# Mutating a minibinder against a Ligilactobacillus surface layer protein

The binder covers a surface of strands and loops on a surface layer protein A domain-containing protein from Ligilactobacillus, where exposed aromatic and aliphatic side chains lie among basic ones. A helix of the 69-residue minibinder rests across this surface, a short strand pairs with a target strand, and the N-terminal helix meets a flanking loop. All structures and changes in binding described here are computed, and none is confirmed by measurement.

Target sequence: MSVTKINRNQTYTYNGKKVSPDAPSYIKIVDGSHYVAIPNLEMRDDSNQAFGITFVQGVYTKKHDDFKLGKNAQKTELWFDSYDDFKDGRYTISKSRQIKLKKTVPPFEEGKLTKKKGIYYYKSNRINTYSLKKKFLYLRLRKAKINLPTTEKEFIRQYHQKQ

Starting binder: SEAAERRRILKEAEAEAKRKAAEKVAKAKAKGKSVDAILFRLKIKLYRLELDYGEPSDDFIVEDENSSN

Here is the predicted structure of the unmutated complex.
């Protein structure tokens, strides 16, 4: 259950037990410098039924047990008009873009994999605006059975365009 | 305390999310529509509120920037 070592080509989830595998938050270290991730399920507000997923391809650097996730990443977004479309993998929108080299506040997909008391977590660079002090969120990693794709083409191929 | 206020904010936000979902469930049932999407969205919203305001758990830890010093 607890992850004490990051294996290459092993997909990990960092969502809570009760939402995984229902809501994707996955990461996989592909080789000595690259990783892929689906960091978060996007939900529009209550008036919009759409769901979105983002595929990230990036570069990491390793220091000791820390895997710092890269800023030079490509994002591929798929959007689904409804829950049923999301469940069935029928997207209506596909977008690709490069992540900017500089950011003032790292997004959720930027951060690091790090050990705390021998167990790996995804450490978010999240700033908690409620507290006067900056707080770090550590999401426990768990092995996931899914095979996370390694390219944009492979990612999109798992889905089909609606119509 | 800060922890007590966080718990209060969490409880209020969870109650509001549940209230809005219950209203949508009632409307969907009245129209003979599925409630699966509503319940799925609520499940994820509640989890994300725990990440923002909740106590540390088996799934996550929250640490002040200075707490390791």
């Amino acid at each position: 259950m607890s992850v004490t070592k990051i294996n290459r080509n092993q997909t990990y989830t960092y969502n809570g037990k009760k939402v995984s595998p229902d809501a994707p938050s996955y990461i996989k270290i592909v080789d000595g410098s690259h990783y892929v991730a689906i960091p978060n399920l996007e939900m529009r507000d209550d008036s919009n039924q759409a769901f979105g997923i983002t595929f990230v391809q990036g570069v990491y650097t390793k220091k000791h047990d820390d895997f710092k996730l890269g800023k030079n990443a490509q994002k591929t977004e798929l959007w689904f008009d409804s829950y049923d479309d999301f469940k069935d993998g029928r997207y209506t929108i596909s977008k690709s873009r490069q992540i900017k080299l500089k950011k003032t506040v790292p997004p959720f997909e930027e951060g690091k994999l790090t050990k705390k008391k021998g167990i790996y977590y995804y450490k978010s660079n999240r700033i908690n605006t409620y507290s006067l002090k900056k707080k770090f969120l550590y999401l426990r990693l768990r092995k996931a059975k899914i095979n996370l794709p390694t390219t944009e083409k492979e990612f999109i191929r798992q889905y089909h365009q609606k119509q | 305390s800060e922890a007590a206020e966080r718990r209060r904010i969490l409880k209020e936000a969870e109650a509001e999310a549940k209230r809005k979902a219950a209203e949508k469930v009632a409307k969907a049932k009245a129209k003979g529509k599925s409630v699966d999407a509503i319940l799925f969205r609520l499940k994820i919203k509640l989890y994300r509120l725990e990440l923002d305001y909740g106590e540390p758990s088996d799934d996550f830890i929250v640490e002040d920037e200075n707490s390791s010093n």

## V62T

Within the binder, V62T increases predicted affinity for the target. Valine in the binder strand touches target K135, whereas threonine also reaches target N128. Its hydroxyl plausibly suits these polar neighbours, while its branched shape still suits a strand. The mutation is carried forward.

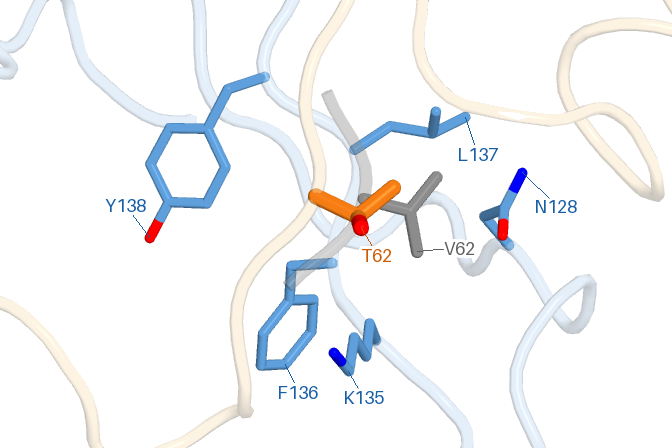
V62T, with the old side chain in gray, the new one in orange, and target residues including N128 and K135 in blue. Throughout, dashed lines are the polar contacts of just the one model drawn; the text follows the consensus of the predictions, so the two can differ.

## D64Y

Following D64Y, predicted binding is reduced. The strand aspartate only grazes target K135 and F136. Tyrosine lies against target N128, K133 and K135, but the binder shifts and its Y47 loses a hydrogen bond to target G16. The ring may fit only at the expense of contacts elsewhere.

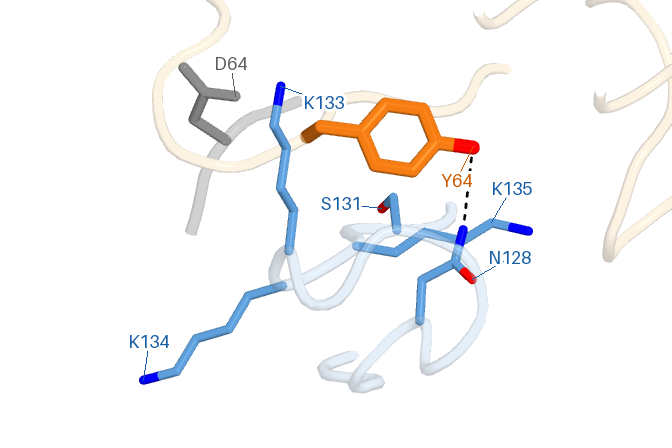
D64Y with target N128, K133 and K135.

## Y47I

Relative to the best design so far, Y47I makes the modelled interaction weaker. Tyrosine, in the second helix, covers target N15, G16 and V19 and hydrogen-bonds to the G16 backbone. Isoleucine touches target K18 and V19, and apparently cannot replace the ring and its hydroxyl.

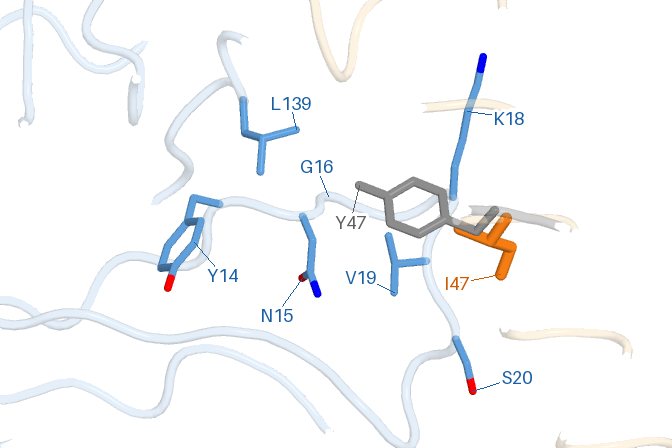
Y47I with target N15, G16, K18 and V19.

## E65M

E65M is predicted to be an affinity-neutral change. Just beyond the binder strand, glutamate contacts target F136, and methionine adds target K134 and K135. This wider contact from a flexible chain brings no evident benefit, and glutamate stays.

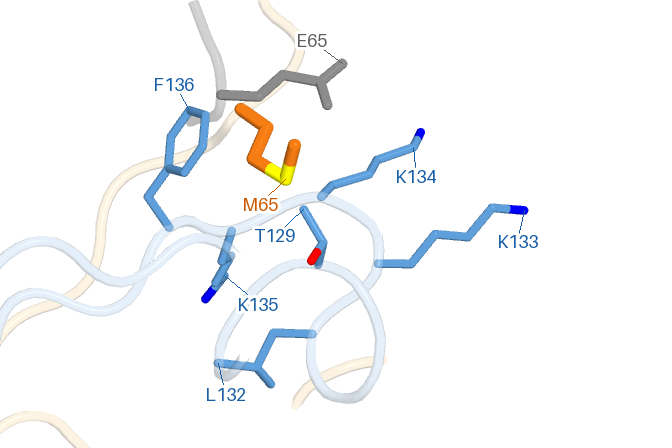
E65M with target K134, K135 and F136.

## D59E and F60L

With D59E and F60L together, binding is expected to decrease. In the loop before the binder strand, glutamate keeps the backbone bond to target R140 and forms a salt bridge with target R142, but leaves target G16. Leucine, like phenylalanine, meets target L137 and L139, though with less surface to offer. Binder Y47 also loses its hold on target G16. Either mutation could be responsible.

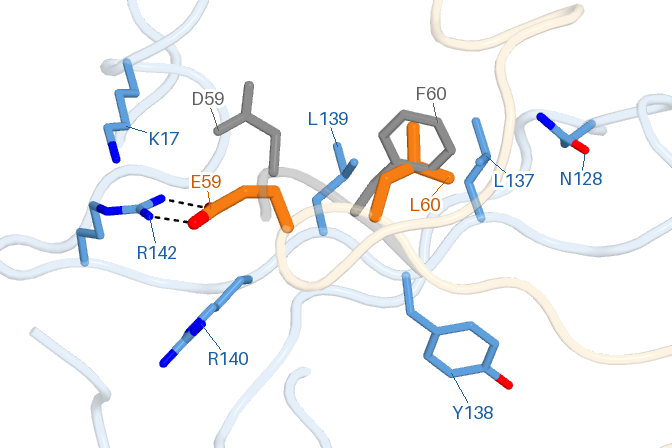
D59E and F60L with target L137, L139, R140 and R142.

## Y47R

Introduced into the best design so far, Y47R produces a large predicted loss in binding. Arginine lies along target V19 and S20, abandoning N15 and G16. Both replacements of this tyrosine forfeit its hydrogen bond, and a positive charge near target K18 may add a further penalty.

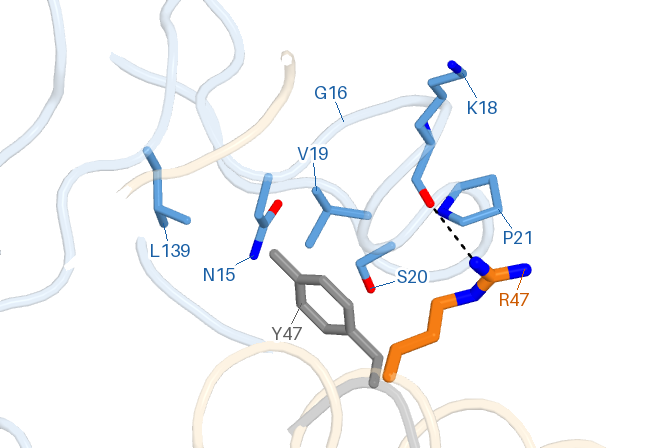
Y47R with target N15, G16, K18, V19 and S20.

## D52N

D52N leaves computed affinity about the same. Aspartate, late in the second helix, forms a salt bridge with target R126 and hydrogen bonds with target T129. Asparagine trades these for contact with target I127. New contacts between binder R6 and target K133 and K135 may compensate, but the mutation is not kept.

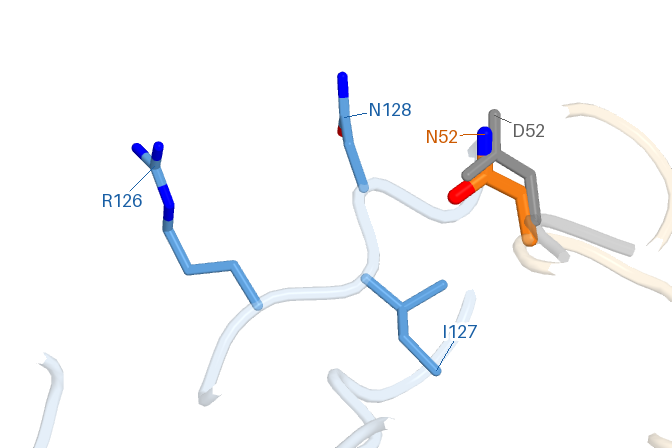
D52N with target R126, I127 and N128.

## R6S

Following R6S, predicted binding is enhanced. Arginine in the first helix touches target Y130 and L132 and bonds to the Y130 backbone. Serine still touches Y130 and bonds instead to the backbone of target S131 and L132, while binder E2 and E5 gain contacts with that loop. A small polar residue probably lets the helix settle closer. This becomes the best design so far.

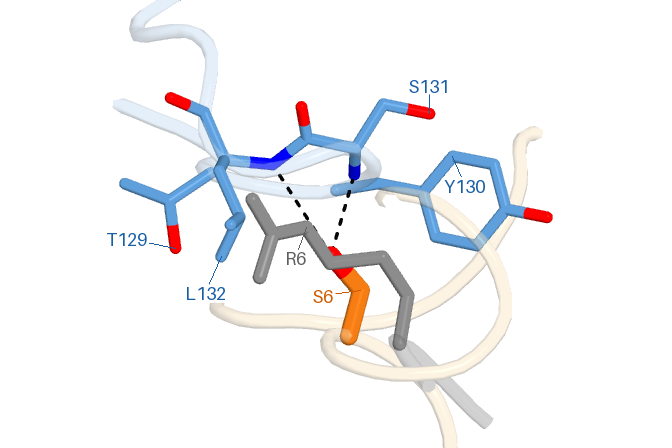
R6S with target Y130, S131 and L132.

## E2S and E65F

Together, E2S and E65F make the modelled interaction stronger. Near the binder's N-terminus, serine keeps glutamate's contacts with target S131 and L132 and adds a hydrogen bond to the S131 backbone. Phenylalanine extends position 65 from target F136 to I127, K134 and K135, with a backbone bond to K134. Its ring may suit these hydrophobic groups and lysine stems, although neither mutation can be credited alone. Both are carried forward.

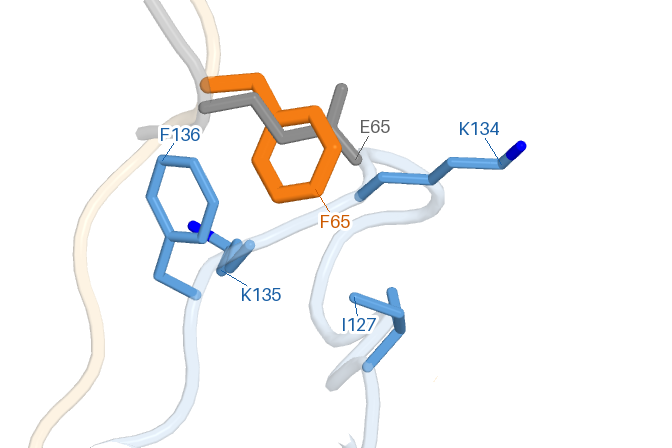
E65F with target I127, K134, K135 and F136.

## E55T and D64N

The combination of E55T and D64N is predicted to reduce affinity. In the loop after the second helix, threonine keeps glutamate's contact with target Y130 but loses the hydrogen bond. Binder D64 by now forms a salt bridge with target K135, which neutral asparagine cannot make. Either loss could matter.

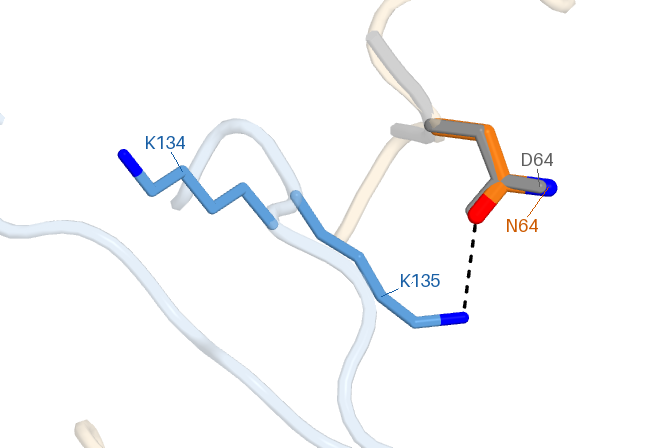
D64N with target K134 and K135.

## R48M and T62V

With R48M and T62V, binding is expected to fall. Methionine in the second helix still touches target R126 and removes a like-charge pairing, but gives up arginine's hydrogen bond to the target L41 backbone. Valine keeps threonine's contacts with target N128 and K135 without its hydroxyl. The result agrees with the earlier preference for threonine, but leaves the effect of R48M unresolved.

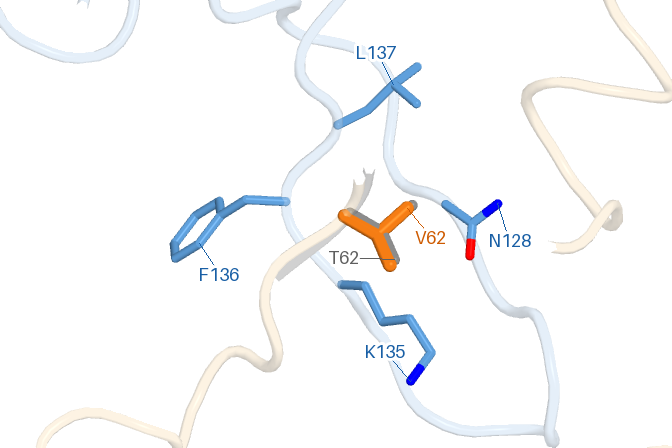
T62V with target N128 and K135.

## Y53A

Y53A produces a large loss in predicted binding. Tyrosine, at the end of the second helix, only brushes target N128, T129 and Y130, and alanine is similarly peripheral, so direct contacts explain little. Binder S2 and A3 lose contacts with the same target loop, suggesting that the ring helps position the first helix.

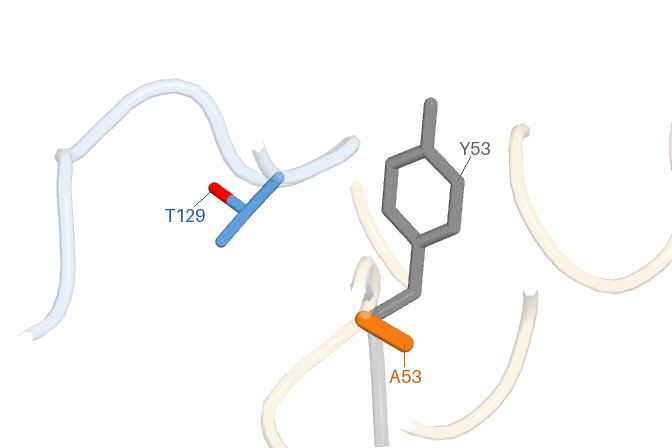
Y53A with target T129.

## Y53H

Y53H does not appreciably alter predicted affinity. Histidine replaces tyrosine's glancing contacts with a hydrogen bond to target T129. Set beside alanine, this suggests that either ring supplies the bulk needed here. Tyrosine is retained.

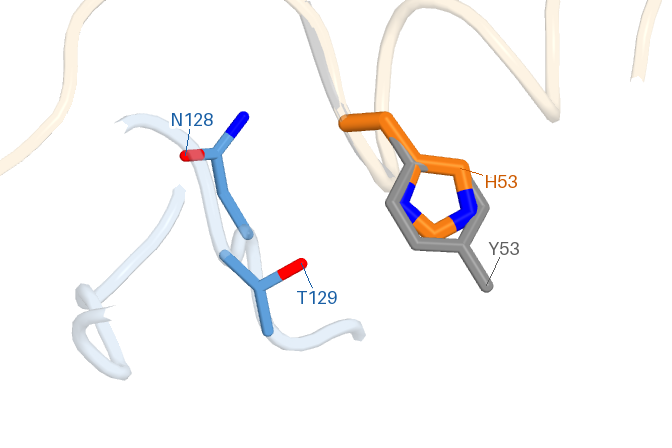
Y53H with target N128 and T129.

## G54F

Following G54F, predicted binding is sharply reduced. Glycine, just after the second helix, bonds through its backbone to target N128. Phenylalanine touches target N128, K135 and L137 but loses that bond, and several first-helix contacts disappear. The turn probably needs glycine's small size or conformational freedom.

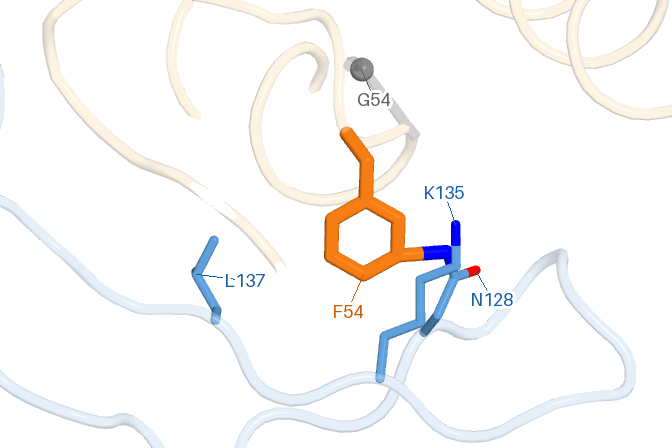
G54F with target N128, K135 and L137.

## D52N revisited

In the best design so far, which now includes R6S, E2S and E65F, D52N makes the modelled interaction weaker. The bonds to target R126 and T129 are again lost, and asparagine barely reaches the surface. Binder R6 is no longer available to compensate, which may explain why a previously tolerated mutation now carries a cost.

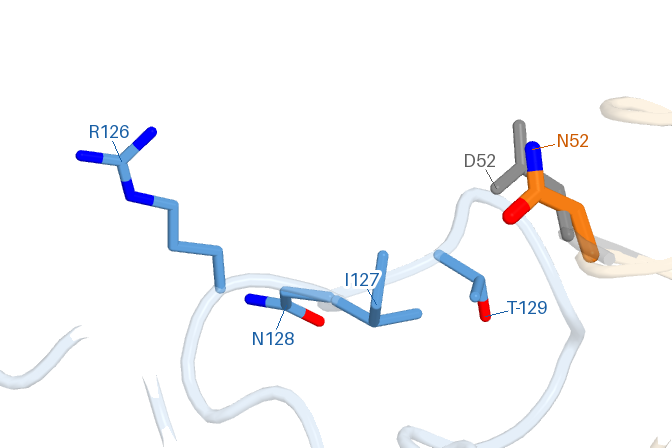
D52N with target R126, I127 and T129.

## R41K and G54K

R41K with G54K is predicted to reduce affinity greatly. In the second helix, lysine preserves arginine's contacts with target M43, Q49 and F51 and its bond to the R44 backbone, but loses those to the target Q49 and A50 backbones. At binder position 54, lysine loses the bond to target N128 and finds no stable partner. Removing glycine may be enough to explain the outcome, though the mutations are not separated.

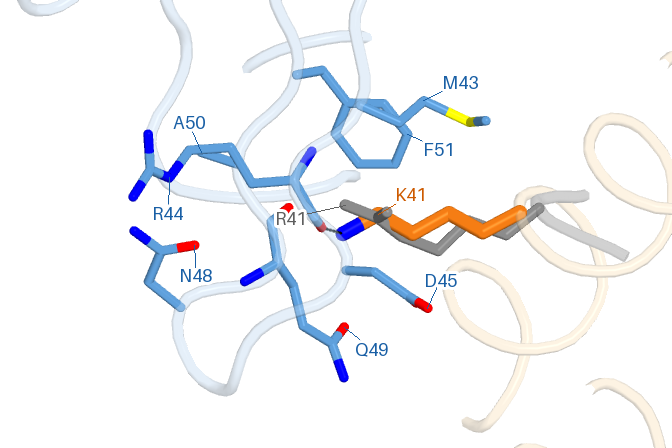
R41K with target M43, R44, Q49, A50 and F51.

## I61F

With I61F, binding is expected to decrease. Both residues in the binder strand contact target K116, Y121 and Y138 and pair with the Y138 backbone, so local contacts do not explain the difference. Binder S2 loses its hold on target S131 and L132, perhaps because the larger ring alters how the binder sits.

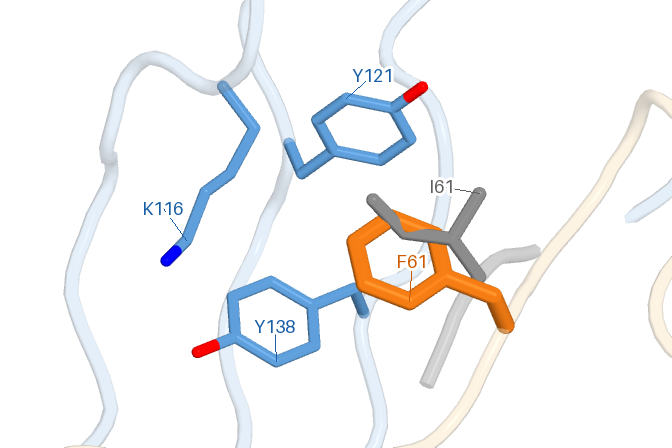
I61F with target K116, Y121 and Y138.

## The final design

The best design overall carries E2S, R6S, V62T and E65F. It is predicted to bind far better than the starting binder, and its interface is modelled with confidence.

Final binder: SSAAESRRILKEAEAEAKRKAAEKVAKAKAKGKSVDAILFRLKIKLYRLELDYGEPSDDFITEDFNSSN

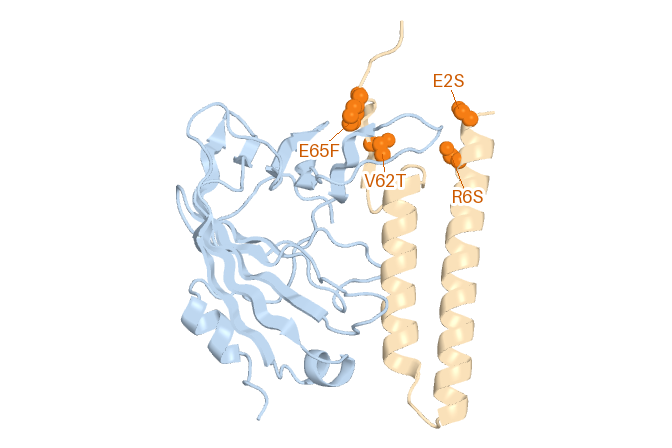
The final complex, with the target in pale blue, the binder in pale orange and side chains that differ from the start as orange spheres.

## What the target wants from a binder

Along the second helix, the predictions favor tyrosine at binder position 47, reaching the target G16 backbone, and aspartate at 52, facing target R126. They also favor a ring at 53 and glycine at 54. Binder F40 contacts target L41, F51, Y83 and F86, although it is never varied. Binder R41 and R48 bond to the target backbone, but are changed only alongside other mutations.

The binder strand pairs with target F136 and Y138. Here the predictions favor isoleucine over phenylalanine at 61 and threonine over valine at 62, while the preferred design keeps F60 against target L137 and L139, and acidic residues at 63 and 64 beside target K116 and K135. In the first helix, serine is favored at 6, where it bonds to the backbone of target S131 and L132. Serine at 2 and phenylalanine at 65 are favored as a pair.

The changes to avoid, on these predictions, are bulky residues at 54, larger rings at 61 or 64, alanine at 53, and isoleucine or especially arginine at 47. Extra contact at the mutated site is a poor guide when it displaces hydrogen bonds elsewhere.